Side-chain swaps in a minibinder and their predicted effects

The target is a pyridoxamine 5'-phosphate oxidase N-terminal domain-containing protein.

Target sequence: MASSLNDAGRALVDGPNFATIATINPDGSPQTSVVWVARDGADLLFSTVVGRKKDRNLRRDPRVSVSIFDIAQPYSYIEVRGEVTLTEEGGRELINSLSQKYTGADYTADGPEDVRVVVRLTPQRVVGTAA

Starting binder sequence: SEEAAAEEETAVLKAIFRRSLLKILEDAGKANEKSPAYKALMEKLDKFPKKPEDRVKVLKEVMKEFIEQKAPNF

Structure prediction before any mutation:
Amino acid sequence: MASSLNDAGRALVDGPNFATIATINPDGSPQTSVVWVARDGADLLFSTVVGRKKDRNLRRDPRVSVSIFDIAQPYSYIEVRGEVTLTEEGGRELINSLSQKYTGADYTADGPEDVRVVVRLTPQRVVGTAA
Amino acid sequence: SEEAAAEEETAVLKAIFRRSLLKILEDAGKANEKSPAYKALMEKLDKFPKKPEDRVKVLKEVMKEFIEQKAPNF
Repeated sequence: MASSLNDAGRALVDGPNFATIATINPDGSPQTSVVWVARDGADLLFSTVVGRKKDRNLRRDPRVSVSIFDIAQPYSYIEVRGEVTLTEEGGRELINSLSQKYTGADYTADGPEDVRVVVRLTPQRVVGTAA
Repeated sequence: SEEAAAEEETAVLKAIFRRSLLKILEDAGKANEKSPAYKALMEKLDKFPKKPEDRVKVLKEVMKEFIEQKAPNF
């Protein structure tokens, strides 16, 4: 049972693959969404906006499970479990960096009052065919 | 045959692309025929490429369109 990404896992995170993140609703049920992902050393980074459902869920309960599969070989995948931290510092930089990775351009869909949040996951458990 | 296997692989990956990208639109309430982002997705899926590198290009093009239409709720 791995507690950090290996080379294969890092390649999945660094590649053009989407991530599915599961957060915990107030009633304990899971909420999932498809998101962009980046890596900072051993950590996974995700972007959200203050007040979104993910943001509200994570501020209450920071536990996540993140699934990433290779878009070219979907049986190659990881699930990363852990707890996140949330910071607003660097949020605009992160969403633009993610947009550059996935679209080749900066992110233009935010409204003028949207406050971007960096969601940082330090892996506690890594499982799957690429773990 | 190699052609049949390649067509099956393409169909499987097309379904996966469709599901993943449609989920993004569903979460934002834009998974319907009135949405320009939805129309763009359906057009790209109609001509889903067989080569992996072309699939990545299609994904980037669809995401760029989603952003321009303010469709994602990231």

Every structure and effect described here comes from a computer prediction, not a measurement.

1. Q: Is the I16L plus L59S variant expected to bind less well than the starting design, our first reference? A: No; much better binding is predicted. In helix 1, L16 rests against target F69 and P74 just as isoleucine does. In helix 3, L59 packs against target F18, whereas the smaller S59 only grazes F18 and I71. Binder E9 and V12 gain contact with target P74, and binder L13 with I71, although binder I24 and N73 lose some contacts. Less bulk at 59 may let helix 1 settle differently, but either swap could be responsible. This variant becomes the reference.

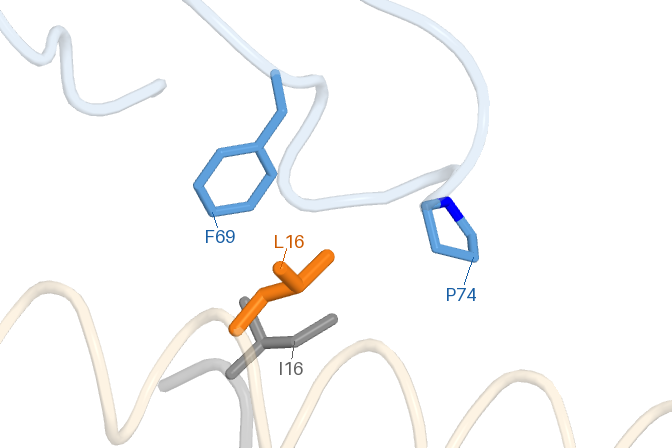
I16L beside target F69 and P74, with the old side chain gray, the new one orange and target residues blue. Only one of the repeated predictions is pictured each time, with dashes for its possible hydrogen bonds; the discussion ignores those that don't recur across predictions.

2. Q: Relative to the reference, is the L21S plus R55K variant predicted to be a tighter or a looser binder? A: Much looser. In the reference, L21 in helix 1 lies against target F18, and R55 in helix 3 hydrogen-bonds to the backbone of target A72. The variant cannot be placed reliably on the target. Serine offers an aromatic ring little nonpolar surface, and lysine may not reproduce arginine's bond, so both are plausible causes. Neither is kept.

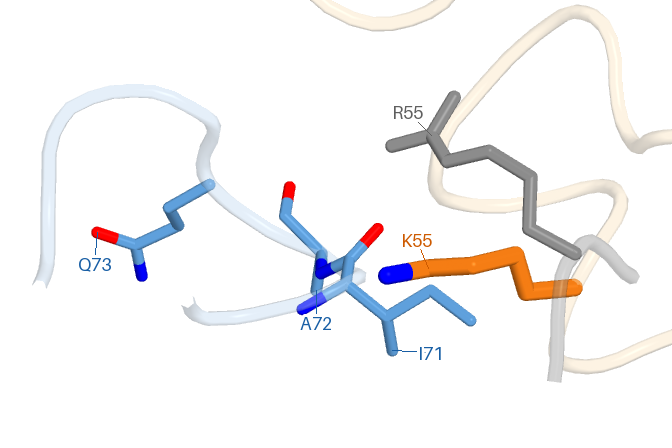
R55K, overlaid on the reference pose, near target I71, A72 and Q73.

3. Q: Is K64Y with I67W likely to improve, impair or maintain binding? A: It is predicted to impair it severely. Both sites are in helix 3, where K64 brushes target T103 and I67 nestles against target W36 and Y107. No dependable bound arrangement emerges for the variant. Two large rings may need more room than this patch offers, and the reference stands.

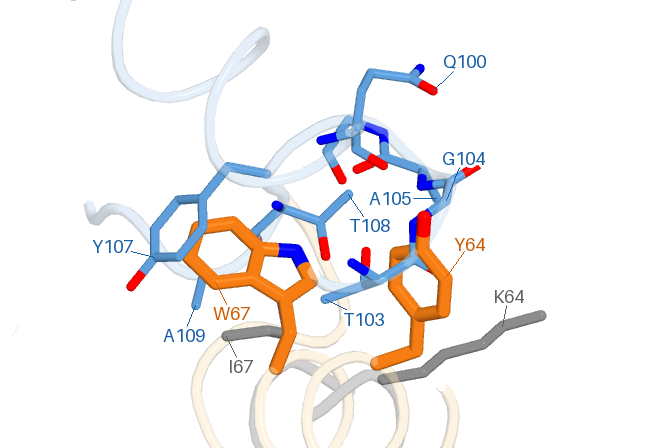
I67W and K64Y, overlaid on the reference pose, with target Q100 and T103 through A109.

4. Q: Up, down or flat: predicted binding after E8K and I24P? A: Sharply down. In the reference's first helix, E8 skims target Y75 and I24 leans on target V34. The variant's placement is uncertain. Proline lacks the backbone hydrogen that a helix needs, which makes it the natural suspect, though the charge reversal at 8 could contribute. Both swaps are dropped.

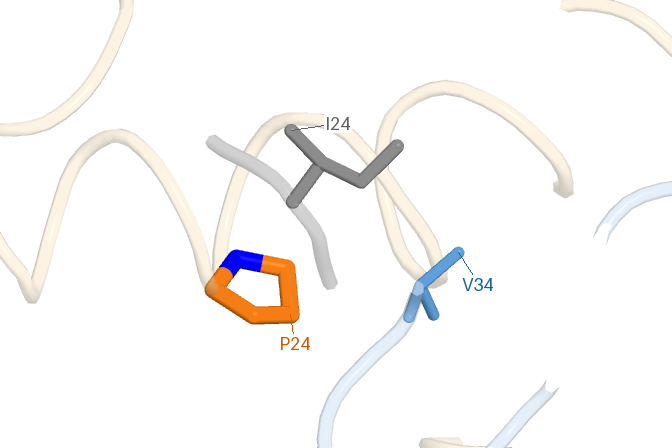
I24P next to target V34.

5. Q: If the binder carried D27L and N73E, would its modelled binding get stronger? A: No, it would weaken greatly. D27 in helix 1 makes slight contact with target T32 and S33, while N73, in the closing loop, hydrogen-bonds through its backbone to target R52. Glutamate near arginine sounds attractive, yet the pair yields no convincing complex, and the contacts do not show why. The reference is unchanged.

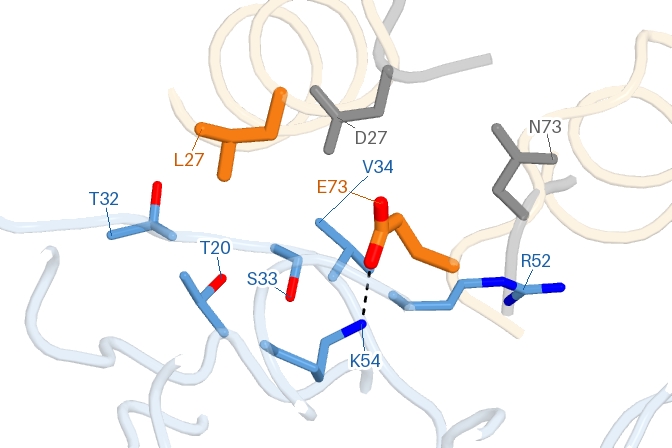
N73E and D27L with target residues including T32, S33, V34 and R52.

6. Q: Is K23S with K64Q predicted to be deleterious to binding? A: Yes, strongly so. K23 reaches from helix 1 to a target strand, hydrogen-bonding to the backbone of T32 and lying against V34. K64 has only a glancing contact with target T103. Serine is probably too short to do either of K23's jobs, but there is no trustworthy model of the bound variant to confirm that. Neither swap goes forward.

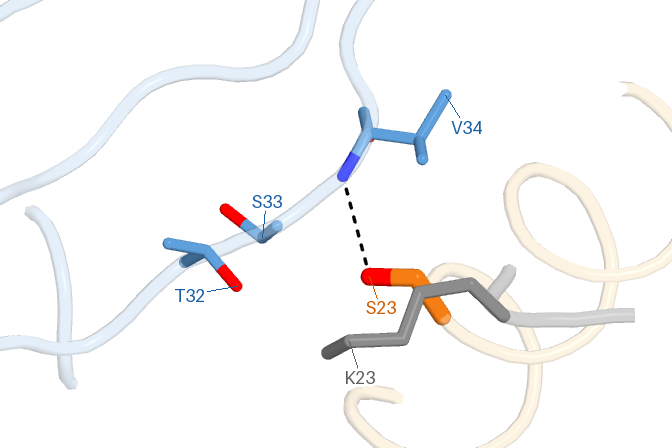
K23S beside target T32, S33 and V34.

7. Q: Is the L13F plus D27S variant expected to bind less well than the reference? A: Yes, far weaker binding is predicted. Along helix 1, L13 fits against target loop residues I71, A72 and P74, and D27 just reaches target T32 and S33. The variant finds no clear position on the target. A rigid ring at 13 may crowd the loop, though the serine's share is unknown. Both are set aside.

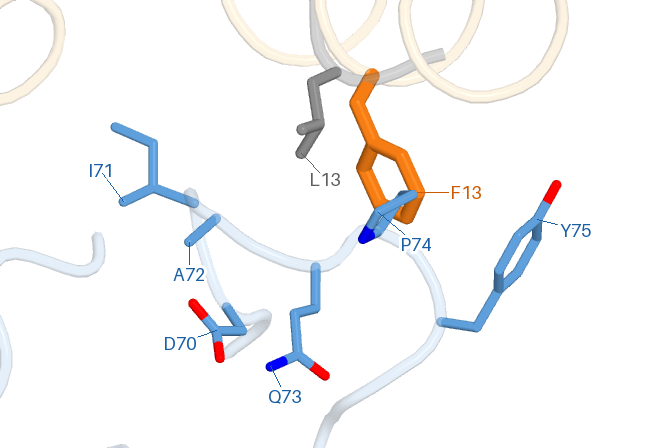
L13F, overlaid on the reference pose, with target D70 through Y75.

8. Q: Is the L13A plus S59F variant modelled as a tighter or a looser binder than the reference? A: Looser. A13 keeps target P74 but gives up I71 and A72, while F59 presses on target F18 and I71, which serine only grazes. Binder E9 and V12 lose their packing with target P74, although new contacts form elsewhere, including binder V12 with target Y75. Filling the space at 59 may shift helix 1 unfavorably, or the trimmed side chain at 13 may be costly here. The reference stays.

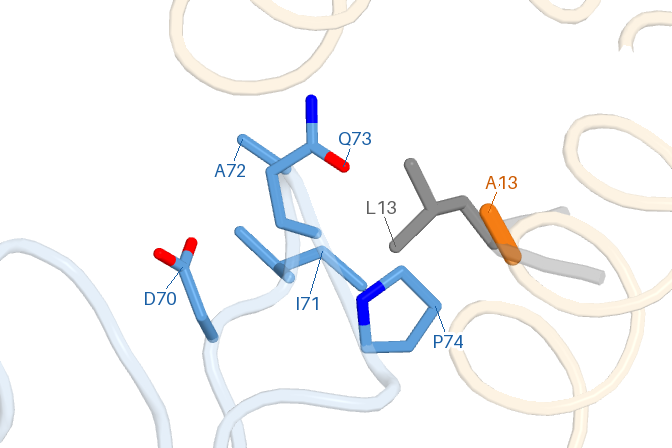
L13A beside target D70 through P74.

9. Q: Is L13A with K64D expected to improve, impair or maintain binding? A: It likely impairs it badly. Alanine removes most of a side chain that meets target I71, A72 and P74, and aspartate reverses the charge near target T103. The resulting complex is too uncertain to read. Every variant so far that replaces K64 fares poorly, hinting that it matters more than its light contact suggests, but each has a second swap. This pair is discarded.

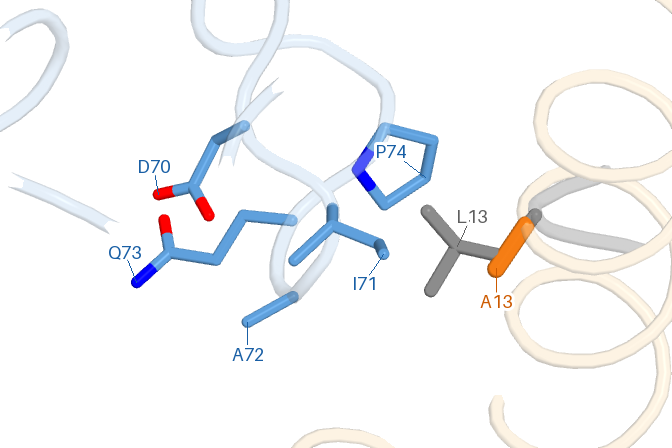
L13A, overlaid on the reference pose, near target D70 through P74.

10. Q: Up, down or flat: computed binding after L13A and D27Q? A: Up. A13 again keeps only target P74. Where D27 merely skims the target strand, Q27 packs against target S33 and hydrogen-bonds to the backbone of V34. Binder S20 and I24 gain target F18 and binder V12 gains Y75, while binder F17 leaves I71 and K23 loses its bond to T32. Glutamine is longer than aspartate and can donate a hydrogen bond, which plausibly suits an exposed strand backbone, although it is not tested alone. Both swaps enter the new reference.

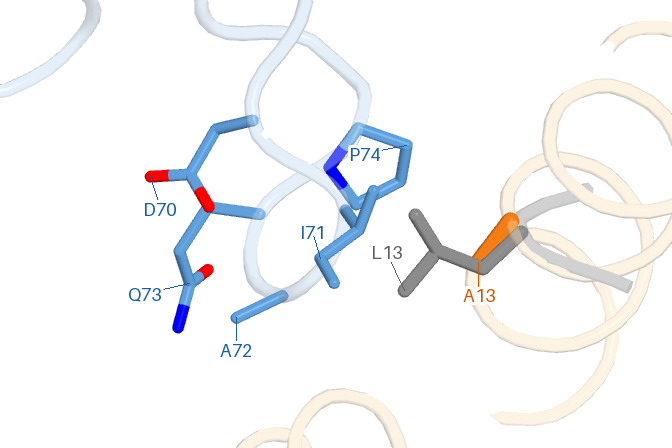
L13A with target D70, I71, A72, Q73 and P74.

11. Q: If the binder carried S59L and K70G, would its predicted binding get stronger? A: No, it would weaken a great deal. Leucine, back at 59, packs against target P16 and F18 in place of serine's light touch on F18 and I71. In the closing loop, glycine gives up K70's hydrogen bond to the backbone of target T108 and its contact with A109. Binder F17 moves from target F18 to I71, and binder V56 loses I71. As in step 8, a larger residue at 59 accompanies a worse result, though this pair alone cannot assign blame. Neither swap is retained.

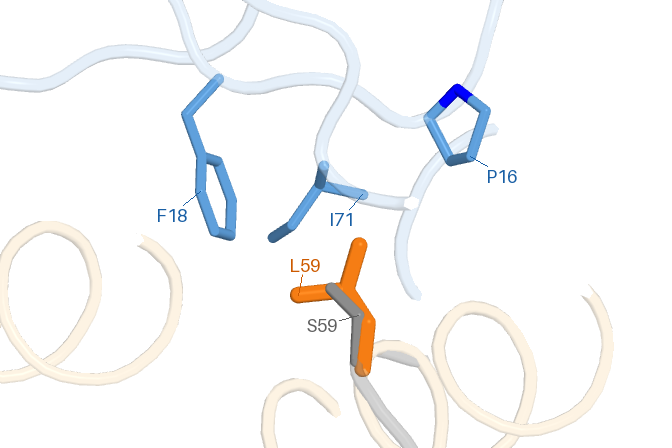
S59L among target P16, F18 and I71.

12. Q: Is E9R with L16F expected to be deleterious to binding? A: No, it is about neutral. In helix 1, E9 lies against target P74 and Y75, whereas R9 only brushes Y75. F16 covers target F69 and P74 as leucine does, suggesting that this nonpolar site can take a ring. Binder F17 trades target F18 for I71, and binder V12 and S20 lose some packing, without a clear net cost. The reference is kept.

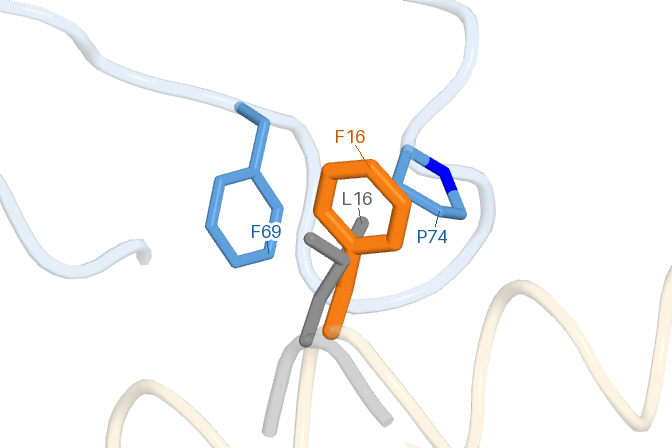
L16F against target F69 and P74.

13. Q: Is the E9Q plus P72V variant predicted to bind less well than the reference? A: No, comparable binding is expected. Q9 preserves the packing with target P74 and Y75, so shape may count for more than charge there. In the closing loop, V72 sits against target Y107, where proline only grazes Y107 and A109. Binder E8 gains a hydrogen bond to target Y75, and binder N73 loses its backbone bond to R52. These changes may offset each other, and neither swap is adopted.

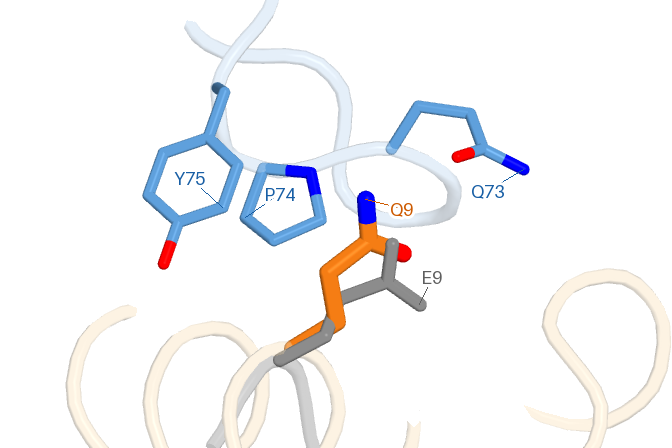
E9Q beside target Q73, P74 and Y75.

14. Q: Relative to the reference, is the S20V plus K70L variant a tighter or a looser binder in the prediction? A: Looser. In helix 1, V20 keeps serine's contact with target F18 and adds F69. L70 has no lasting contact, forfeiting lysine's hold on target T108 and A109. Binder L16, L21 and V56 lose target P74, F18 and I71 respectively, while binder F17, K23 and R55 gain contacts. The branched valine may displace its neighbors, though the loop swap could also matter. The reference holds.

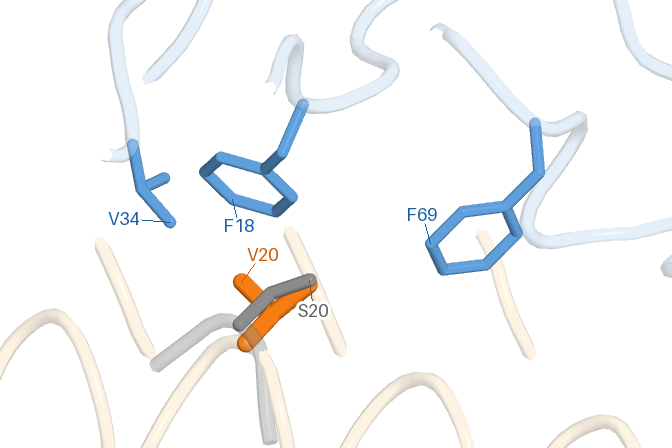
S20V with target F18, V34 and F69.

15. Q: Is E9L with K64Q predicted to improve, impair or maintain binding? A: It likely impairs it heavily. E9 normally rests on target P74 and Y75, and the variant gives no reliable arrangement to compare. Arginine and glutamine are tolerated at 9 in other pairs, so suspicion again falls on replacing K64 in helix 3. However, a wholly nonpolar residue at 9 could be a problem of its own. Both swaps are left behind.

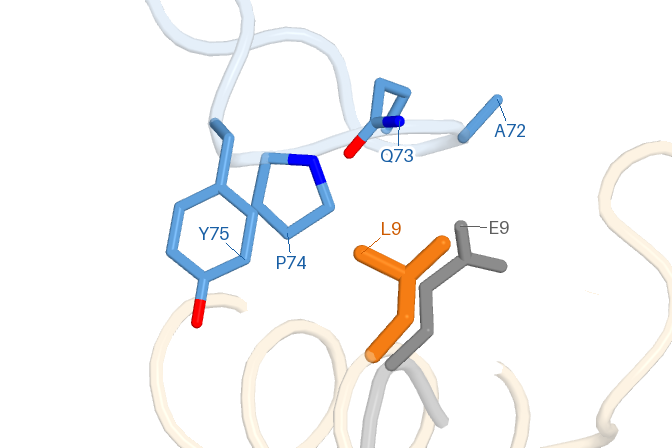
E9L near target A72 through Y75.

16. Q: Up, down or flat: modelled binding after E26D and K70G? A: Flat. Position 26 in helix 1 has no consistent target contact with either side chain. G70 loses the bond to target T108 and barely reaches A109, and a few packing contacts shift elsewhere. Unless E26D compensates, K70's contacts appear dispensable, which points to S59L as the likelier cause of the drop in step 11. With no gain, the reference remains.

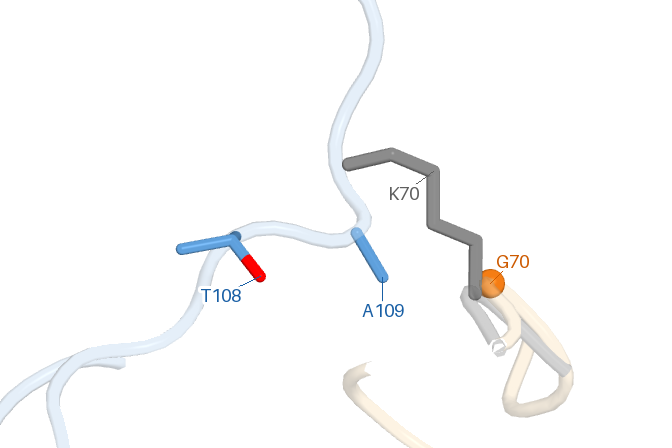
K70G beside target T108 and A109.

17. Q: If the binder carried Q27V and K60S, would binding be expected to get stronger? A: No, it is expected to become far weaker. Valine's side chain cannot make Q27's hydrogen bond to target V34, and its branching is a poor fit for a helix. Serine probably falls short of target T103, which K60 reaches from helix 3. With no credible docking for the variant, either loss could explain the result. Q27 and K60 stay.

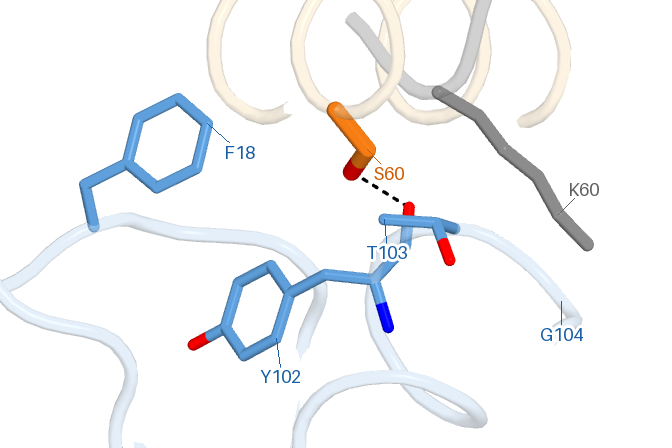
K60S with target F18, Y102, T103 and G104.

18. Q: Is K23H with R55Y deleterious to predicted binding? A: Yes, severely. In the reference, K23 lies along target V34, and R55 both touches target A72 and hydrogen-bonds to its backbone. The variant's position is unresolved. Rings may be unable to follow the paths of these long, flexible side chains, and both swaps also remove positive charge. Lysine at 55 keeps that charge in step 2 and its variant still fares poorly, so geometry may matter too. Neither swap is kept.

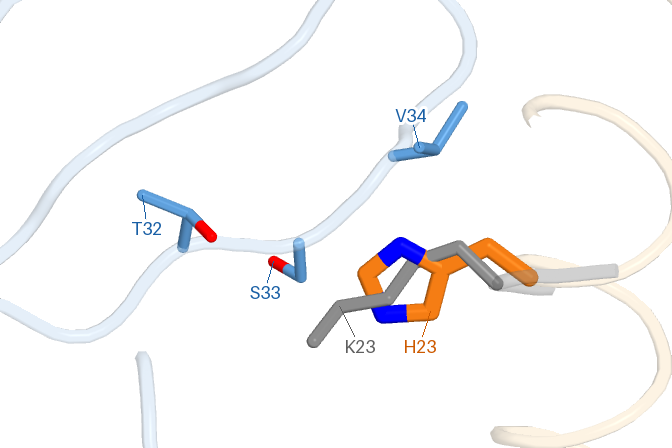
K23H next to target T32, S33 and V34.

19. Q: Is the L16I plus K70F variant expected to bind less well than the reference? A: Yes, much weaker binding is predicted. I16 still meets target F69 and P74, but binder E9 and A13 lose P74, and binder V12 loses Y75. F70 finds nothing to replace target T108 and A109, although binder M63, P72 and N73 gain contacts. The losses partly mirror the gains of step 1, suggesting that isoleucine seats helix 1 less well. A bulky nonpolar residue at 70 may also hurt, as step 14 allows. The reference is unchanged.

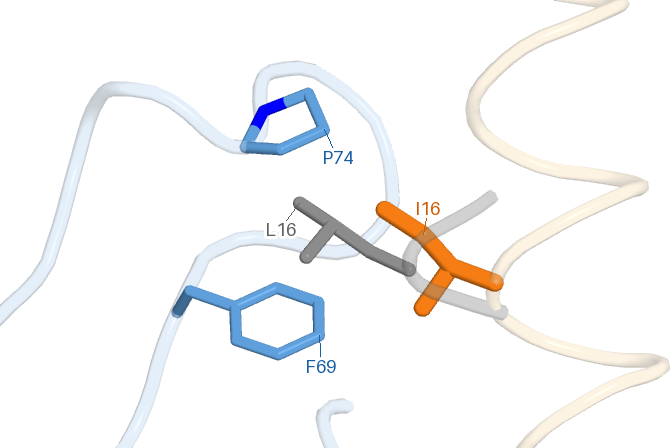
L16I against target F69 and P74.

The best design overall comes from step 10. It carries L13A, I16L, D27Q and L59S, has a confidently modelled interface and is predicted to bind far better than the start.

Final binder sequence: SEEAAAEEETAVAKALFRRSLLKILEQAGKANEKSPAYKALMEKLDKFPKKPEDRVKVSKEVMKEFIEQKAPNF

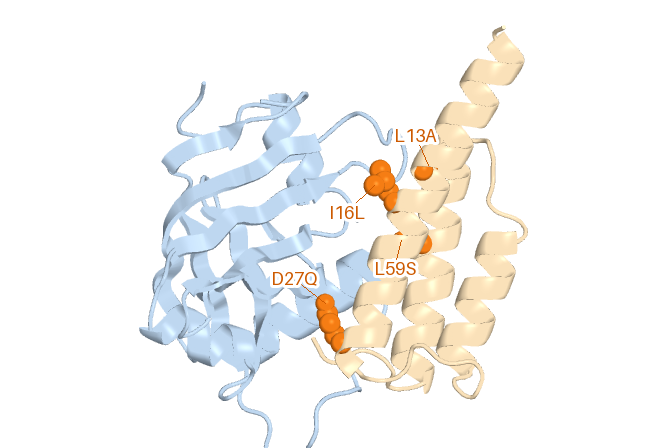
The final complex, with the target pale blue, the binder pale orange and side chains that differ from the start as orange spheres.

The predictions favor a broad, mostly nonpolar interface. Binder F17, S20, L21, I24 and M63 gather around target F18, while binder M63, I67 and F74 cover target W36, the last two also reaching Y107. Binder E9, V12, A13 and L16 meet the target loop at P74. Leucine suits position 16, with phenylalanine apparently tolerated, and position 9 accepts several long polar side chains. Position 59 seems best kept small, even though larger residues touch more of the target.

Around this core, the predictions favor long polar side chains: Q27 and R55 bond to the target backbone at V34 and A72, and K23 and K60 lie against target V34 and T103. The binder's tail, N73 and F74, hydrogen-bonds to target R52, with F74 also reaching R116. Binder K64 looks worth keeping despite its slight contact.

Because the swaps come in pairs, the cautions are inferences. The predictions argue against proline within helix 1, rings at binder positions 13 and 67, bulky nonpolar residues at 59 and 70, isoleucine at 16, and shortening or stiffening the side chains at 21, 23, 27, 55 and 60.